The target is a bacterial MerR-family transcriptional regulator.

Target sequence: MQTLKIGEVAERAGVTVDTVRYYERVGVLPAAARRASGYRVFDETAVDRIKLVRQLQDLSLTLEEVQAMLVAVADDTATCARESARIESALRRSEERIEALVAVRDRLREALRRCGRGECDLVERGRKVTRRTTGNTSKSR

Starting binder sequence: PRSDSRRKFLLFLLELLASQPNVTEDDFDSVMSFFRRRMPESGDDEFDDEFDRVRRRLLRIIRRR

Modelled complex:
Amino acid sequence: MQTLKIGEVAERAGVTVDTVRYYERVGVLPAAARRASGYRVFDETAVDRIKLVRQLQDLSLTLEEVQAMLVAVADDTATCARESARIESALRRSEERIEALVAVRDRLREALRRCGRGECDLVERGRKVTRRTTGNTSKSR
Amino acid sequence: PRSDSRRKFLLFLLELLASQPNVTEDDFDSVMSFFRRRMPESGDDEFDDEFDRVRRRLLRIIRRR
Repeated sequence: MQTLKIGEVAERAGVTVDTVRYYERVGVLPAAARRASGYRVFDETAVDRIKLVRQLQDLSLTLEEVQAMLVAVADDTATCARESARIESALRRSEERIEALVAVRDRLREALRRCGRGECDLVERGRKVTRRTTGNTSKSR
Repeated sequence: PRSDSRRKFLLFLLELLASQPNVTEDDFDSVMSFFRRRMPESGDDEFDDEFDRVRRRLLRIIRRR
């Protein structure tokens, strides 16, 4: 079985080294083996696992939910009933995000409509690279 | 049994992941490789055949863009 250093895992999985460490710390990756020199080694399956974790997070599953799902699969205890509850929670979070984005869209449409009648005040404020409206801030994942 | 429930969940999850709009063929192949290595060693040829049929179908969908 081929072994990889943490930098190779990160590069192949398209993530940072800090992300690989974080995934190991929270349990979504198995603990790395250590060489006599102390550095971490991973087997080649770590890359595939990280890619799976990222895809599940893209579905709005939390890392805790992803970890629980992967444990349940490994222990042969995953059932559609149990795992559907996690998917339902992800769906609910996604619906909340959709509602928040609709509200942002509506505010932007209104701002542009007012700007078309008089001044483009939104453009002037955006020039300062103003951060975050309070009610609808969406951080990148 | 539990093995059947896990099999059904894995196939459902693969279809869900393949449906994502920006999933690449390489990323999906990585996911497929992860699940293939974790398959039970039951020797269930019917499941292996179904898994391969599902895999081929989902890869065609991904390749079409």

All structures and outcomes here are computed predictions, and none has been tested by experiment.

What does Ser3→Gly + Gln20→Asn + Asp44→Tyr do to the starting binder, our first baseline? Its loop residue Gln20 rests on target Leu59, Ser3 grazes target Asp76, and Asp44 has no lasting contact.

Result: The variant ranks about level, so the baseline stays. Asn20 keeps the Leu59 contact and hydrogen-bonds to target Gln55 and Asp58, but the added bonds bring no net predicted gain.

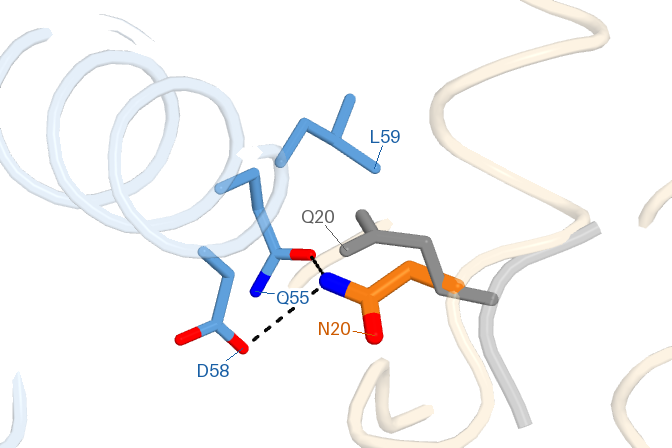
Gln20→Asn beside Gln55, Asp58 and Leu59, with the old side chain gray, the new one orange and target residues blue. Here and below, any dashes link polar atoms that lie close in one sampled model; a bond that most other predictions lack is treated as absent in the text.

How does Leu16→Lys + Gln20→Met + Arg38→Lys fare? Binder Leu16 and Gln20 both lean on target Leu59, while Arg38 meets target Ala74 near the similarly charged Arg49.

Result: It scores far below the baseline, with no reliable placement on the target. Putting a charge against hydrophobic Leu59 is a plausible cause, though that mutation is not tested alone.

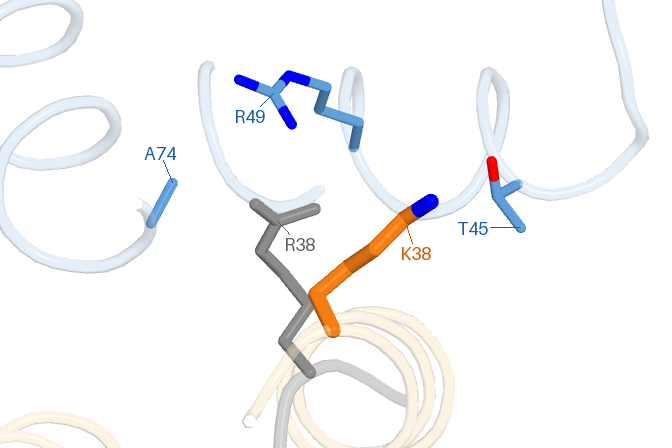
Arg38→Lys overlaid on the baseline pose, near target Thr45, Arg49 and Ala74.

What follows from Lys8→Ala + Leu17→Ile + Ser42→His? In the binder's first helix, Lys8 brushes target Cys80 and Leu17 lies against target Gln55. Ser42 has no steady partner.

Result: The variant ranks better and becomes the baseline. Ile17 still meets Gln55, which gains a hydrogen bond from binder Gln20. Isoleucine's branching may settle this region, but any of the three mutations could contribute.

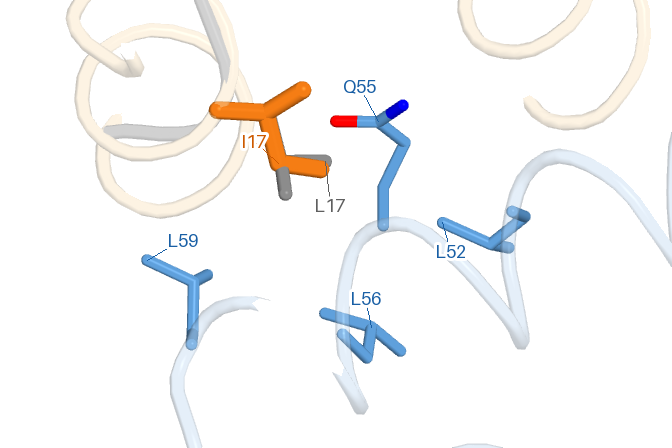
Leu17→Ile among target Leu52, Gln55, Leu56 and Leu59.

Where does Arg6→Leu + Ile17→Leu + Gln20→Asn land? Binder Arg6 forms a salt bridge with target Asp76 and a hydrogen bond to the Val73 backbone. Ile17 and Gln20 both engage target Gln55.

Result: The combination is predicted to be harmful and is dropped. Leu6 touches Asp76 but makes neither bond, which may explain the decline. Leu17 adds target Leu56, and Asn20 bonds to target Asp58 instead of Gln55.

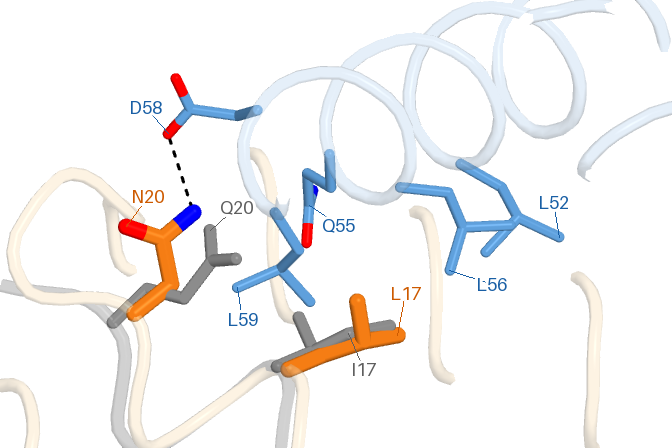
Ile17→Leu + Gln20→Asn with target Leu52, Gln55, Leu56, Asp58 and Leu59.

What about Leu13→Ile + Val23→Phe + Phe35→Tyr? These binder residues sit against target Leu56, Gln55 and Leu52, respectively.

Result: These mutations are predicted to destabilize the complex severely, and no dependable binding arrangement emerges. Altered branching, extra loop bulk or a hydroxyl beside Leu52 could each disturb the fit.

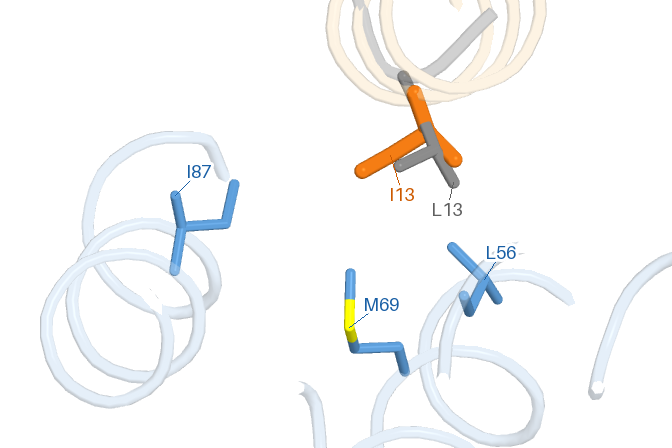
Leu13→Ile near target Leu56, Met69 and Ile87.

How does the complex respond to Arg2→Ala + Val31→Glu + Phe34→Val + Arg37→Lys? Val31 and Phe34, in the binder's second helix, cover target Leu52. Arg37 pairs with target Asp48, and Arg2 touches target Asp76.

Result: The variant ranks far worse and cannot be placed with confidence. Adding a charge beside Leu52 while shrinking its hydrophobic cover is probably costly.

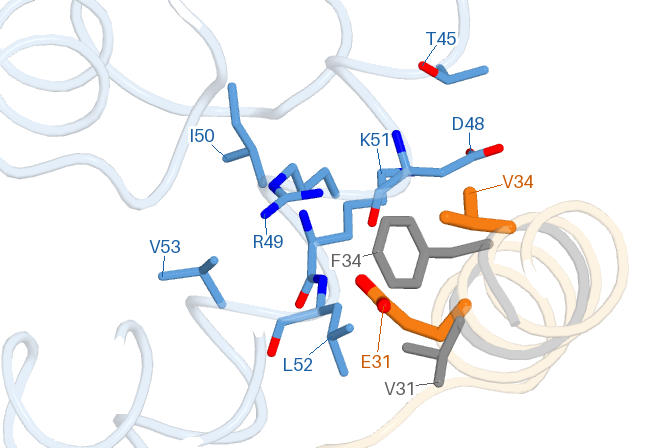
Val31→Glu + Phe34→Val overlaid on the baseline pose, around target Asp48, Arg49, Lys51 and Leu52.

What is the effect of Gln20→Asn + Ser30→Ala + Val31→Ala? Binder Gln20 and Ser30 hydrogen-bond to target Gln55 and Asp48, respectively, and Val31 rests on target Leu52.

Result: This set is expected to reduce affinity sharply. Asn20 bonds to target Gln55 and Asp58, but Ala30 loses serine's bond, Ala31 scarcely reaches Leu52, and binder Asp27 loses its salt bridge to target Lys51. Poorer coverage of Leu52 is a likely contributor.

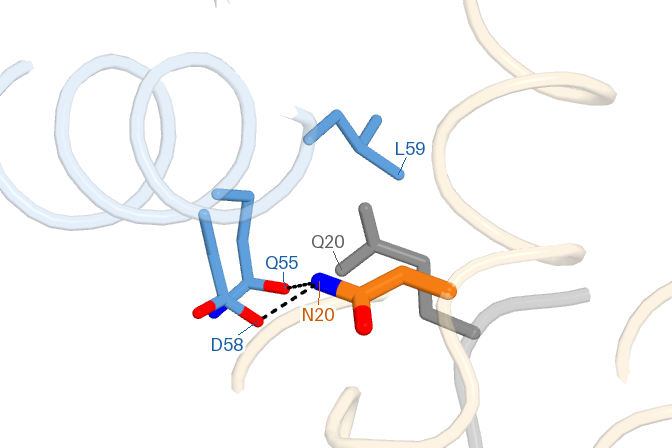
Gln20→Asn alongside target Gln55, Asp58 and Leu59.

And what of Ser30→Ala + Val31→Ile + Ser33→Arg? Binder Ser30 bonds to target Asp48, Ser33 only skims it, and Val31 contacts target Leu52.

Result: The variant scores above the baseline and replaces it. Ile31 spans target Lys51, Leu52 and Gln55, while Arg33 forms a salt bridge with Asp48. Since both this variant and the previous one carry Ala30, the contrast suggests that hydrophobic bulk at 31, the new charge pair, or both matter.

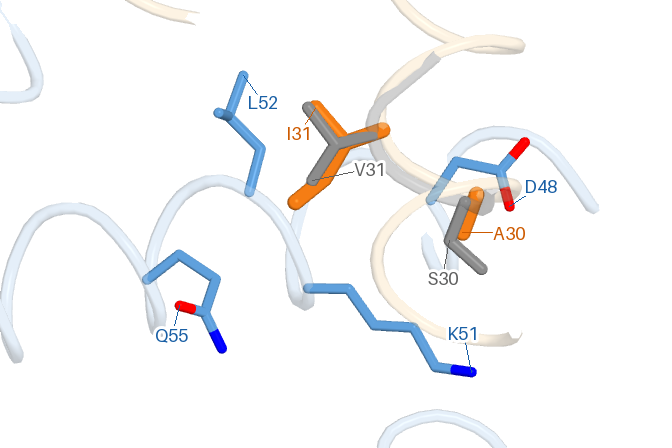
Ser30→Ala + Val31→Ile facing target Asp48, Lys51, Leu52 and Gln55.

What happens with Gln20→Asn + Asn22→Arg + Arg38→Ala + Asp44→Tyr? Binder Gln20 engages target Gln55 and Leu59, Arg38 lies near target Arg49, and the other two lack steady contacts.

Result: Together they are predicted to stabilize the complex, and all are kept. Asn20 bonds to target Gln55 and Asp58, and Arg22 forms a salt bridge with Asp58. Ala38 removes a positive charge near Arg49. Asn20 and Tyr44 appeared in the neutral first variant, so the charge changes at 22 and 38 seem the likelier explanation.

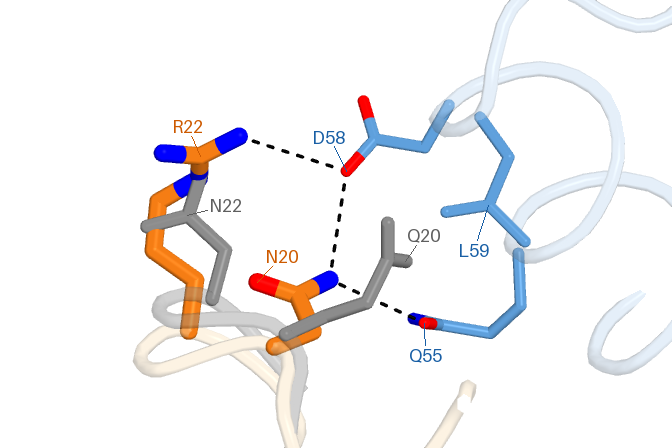
Gln20→Asn + Asn22→Arg by target Gln55, Asp58 and Leu59.

How does Arg2→Glu + Leu10→Met + Leu16→Gln + Arg37→Glu compare? Binder Arg2 grazes target Asp76, Arg37 pairs with target Asp48, and the leucines contact target Val73 and Leu59.

Result: It falls far below the baseline, leaving the binding position uncertain. Both glutamates would face aspartates, so repulsion is plausible, perhaps compounded by a polar side chain against Leu59.

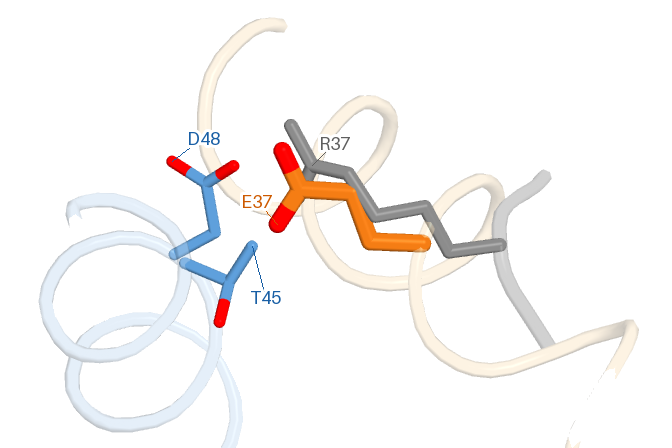
Arg37→Glu overlaid on the baseline pose, beside target Thr45 and Asp48.

What comes of Ser5→Arg + Ile17→Ser + Ala30→Asn? Binder Ser5 bonds to the backbone of target Ala78, Ile17 meets target Gln55, and Ala30 nestles against target Asp48 and Lys51.

Result: A large loss of affinity is expected, and no trustworthy complex is modelled. Losing isoleucine's bulk or crowding the two small positions might be responsible.

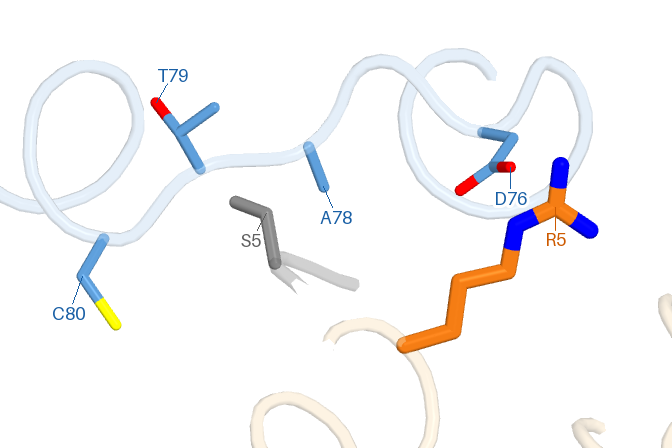
Ser5→Arg overlaid on the baseline pose, near target Asp76, Ala78, Thr79 and Cys80.

Where does Arg2→Glu + Leu13→Met + Phe35→Tyr rank? Binder Arg2 lightly touches target Asp76, while Leu13 and Phe35 lie on target Leu56 and Leu52.

Result: It ranks worse, so the baseline holds. Glu2 has no steady contact, Tyr35 retains Leu52, and Met13 only brushes its hydrophobic neighbours. Binder Arg6 and Phe9 also lose target Val73, suggesting a less snug first helix.

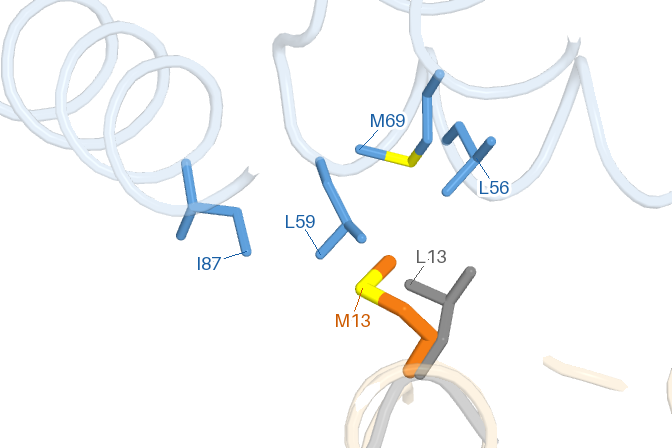
Leu13→Met amid target Leu56, Leu59, Met69 and Ile87.

What does Ser5→Glu + Arg36→Lys + Pro40→Arg + Asp45→Gly do? Of these binder residues, only Ser5 steadily contacts the target, at the Ala78 backbone.

Result: The set is predicted to be helpful and is carried forward. Glu5 rests on target Thr79, binder Arg2 forms a salt bridge with target Asp76, and binder His42 bonds to the backbone of target Ala74. These gains may outweigh lost contacts with target Val73 and Leu56, though no single mutation can be credited.

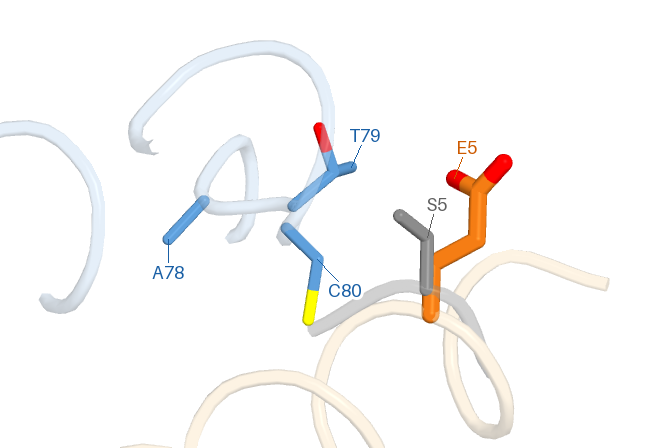
Ser5→Glu next to target Ala78, Thr79 and Cys80.

How does Arg6→Glu + Leu10→Phe + Phe34→Tyr + Arg37→Pro turn out? Binder Arg6 pairs with target Asp76 and Leu10 skims target Val73. Phe34 contacts target Arg49, Leu52 and Leu70, and Arg37 meets target Thr45.

Result: The variant is predicted to be very harmful, with no credible placement. Glutamate could repel Asp76, proline could disrupt the second helix, and the larger rings may not fit.

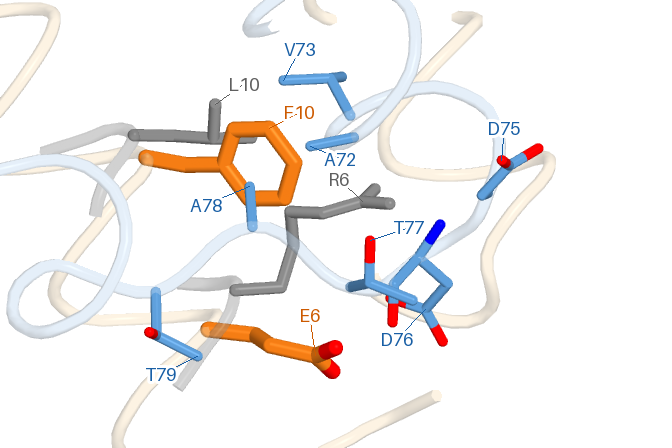
Arg6→Glu + Leu10→Phe overlaid on the baseline pose, around target Val73, Asp76 and Ala78.

What would you expect from Phe9→Asn + Ile17→Leu + Ala30→Val? Binder Phe9 sits among target Met69, Ala78, Thr79, Cys80 and Glu83. Ile17 touches target Gln55, and Ala30 touches target Asp48 and Lys51.

Result: It scores far below the baseline, and the binder shifts. Asn9 bonds to the Ala78 backbone but loses Met69, Cys80 and Glu83. Leu17 moves to target Leu56, and Val30 adds target Leu52. A small amide probably cannot replace the ring's broad packing.

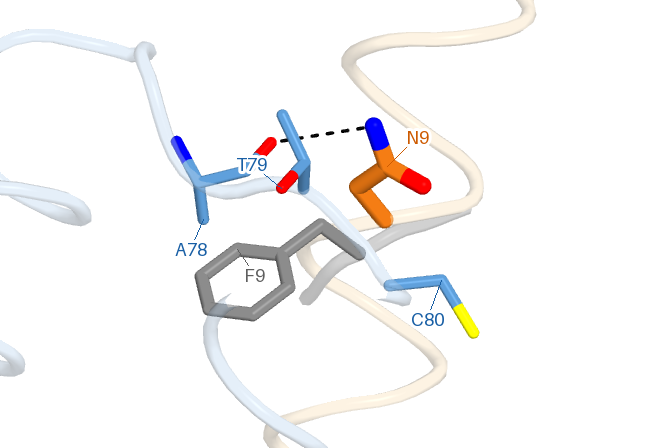
Phe9→Asn near target Ala78, Thr79 and Cys80, with the old binder overlaid on the new pose.

What about Arg6→Met + Asp27→Thr + Phe34→Leu? Binder Arg6 and Asp27 form salt bridges with target Asp76 and Lys51, while Phe34 lies against target Arg49, Leu52 and Leu70.

Result: These mutations are expected to enhance affinity and join the baseline. Met6 contacts target Val73, Asp76 and Ala78, Thr27 meets target Gln55, and Leu34 covers target Asp48, Arg49 and Leu52. Packing may compensate for the lost salt bridges, particularly as binder Arg2 still pairs with Asp76 and gains a bond to the Ala78 backbone.

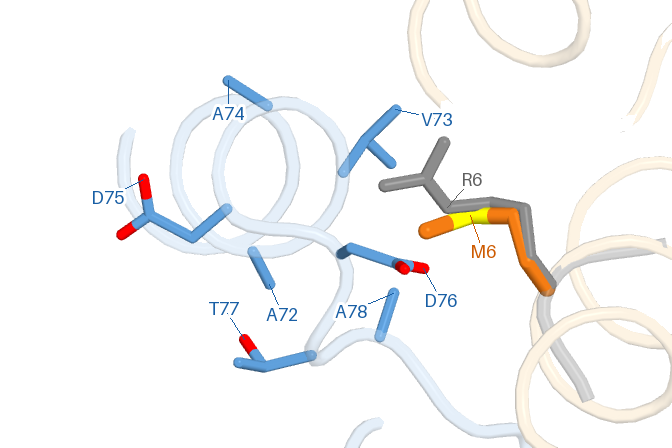
Arg6→Met along target residues Ala72 through Ala78.

How does Leu13→Lys + Leu34→Tyr + Ala38→Ser fare? Binder Leu13 and Ala38 just reach target Leu56 and Val73, while Leu34 covers target Asp48, Arg49 and Leu52.

Result: Strong destabilization is predicted, and the binder's position is unresolved. All three mutations add polarity near hydrophobic target residues, which may be costly even where contact is light.

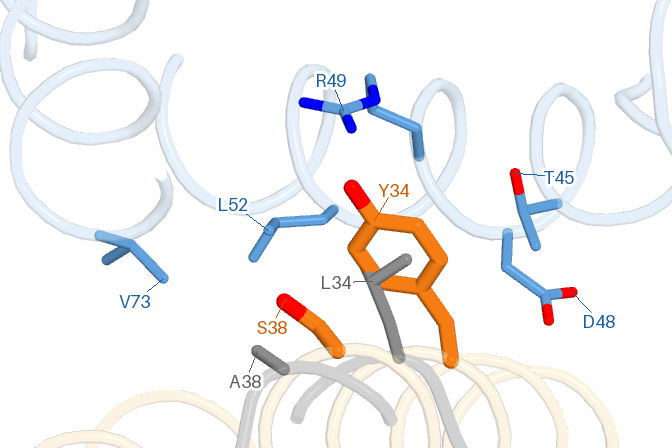
Leu34→Tyr + Ala38→Ser overlaid on the baseline pose, near target Asp48, Arg49, Leu52 and Val73.

What follows from Glu5→Pro + Thr27→Ala + Tyr44→Trp? Binder Glu5 and Thr27 rest on target Thr79 and Gln55, and Tyr44, in the third helix, now hydrogen-bonds to target Asp76.

Result: The variant ranks far worse. Ala27 keeps Gln55, but Pro5 has no steady contact and Trp44 only grazes Asp76. Binder Arg2 loses its backbone bonds to target Asp76 and Ala78, perhaps because proline alters the start of the first helix.

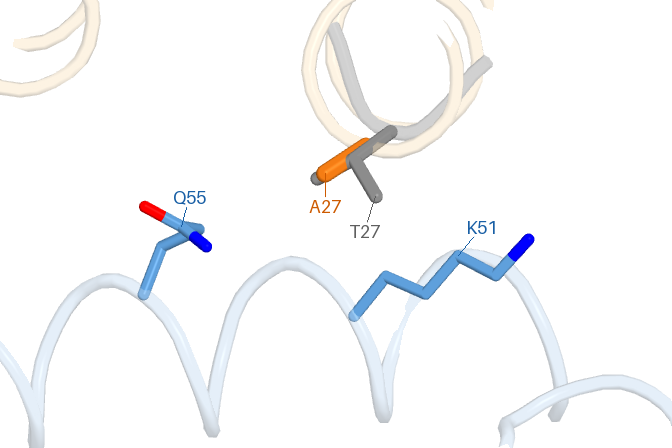
Thr27→Ala beside target Lys51 and Gln55.

The best design overall is the baseline completed by Arg6→Met + Asp27→Thr + Phe34→Leu, which ranks far better than the start and has a confidently predicted interface.

Its sequence: PRSDEMRAFLLFLLELIASNPRVTEDTFDAIMRLFKRAMREHGYGEFDDEFDRVRRRLLRIIRRR

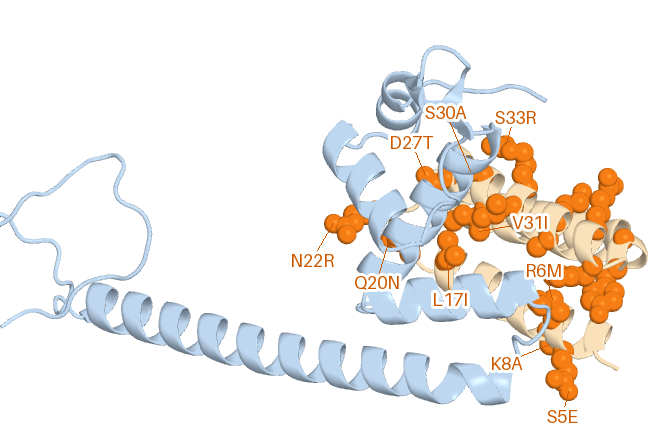
The whole final complex, with the target pale blue, the binder pale orange and side chains that differ from the start as orange spheres.

The predictions favor a hydrophobic binder face: Ile31, Leu34 and Phe35 around target Leu52, Leu16 on target Leu59, and Ile17 against target Gln55. They also favor an aromatic Phe9 reaching target Met69, with Met6 beside it on target Val73, and they accommodate a small Ala30.

Around that face, the preferred designs match the target's acids with arginines: binder Arg2 with Asp76, Arg22 with Asp58, and Arg33 with Asp48. Binder Asn20, His42 and Tyr44 add hydrogen bonds. Because mutations came in groups, these individual roles remain inferences.

The predictions argue against charged or polar side chains at binder positions 13, 16 and 31, much smaller ones at 9, 17 and 31, like charges facing target Asp48, Arg49 or Asp76, and new prolines in the contacting helices. Extra hydrogen bonds seem a poor trade for lost hydrophobic packing.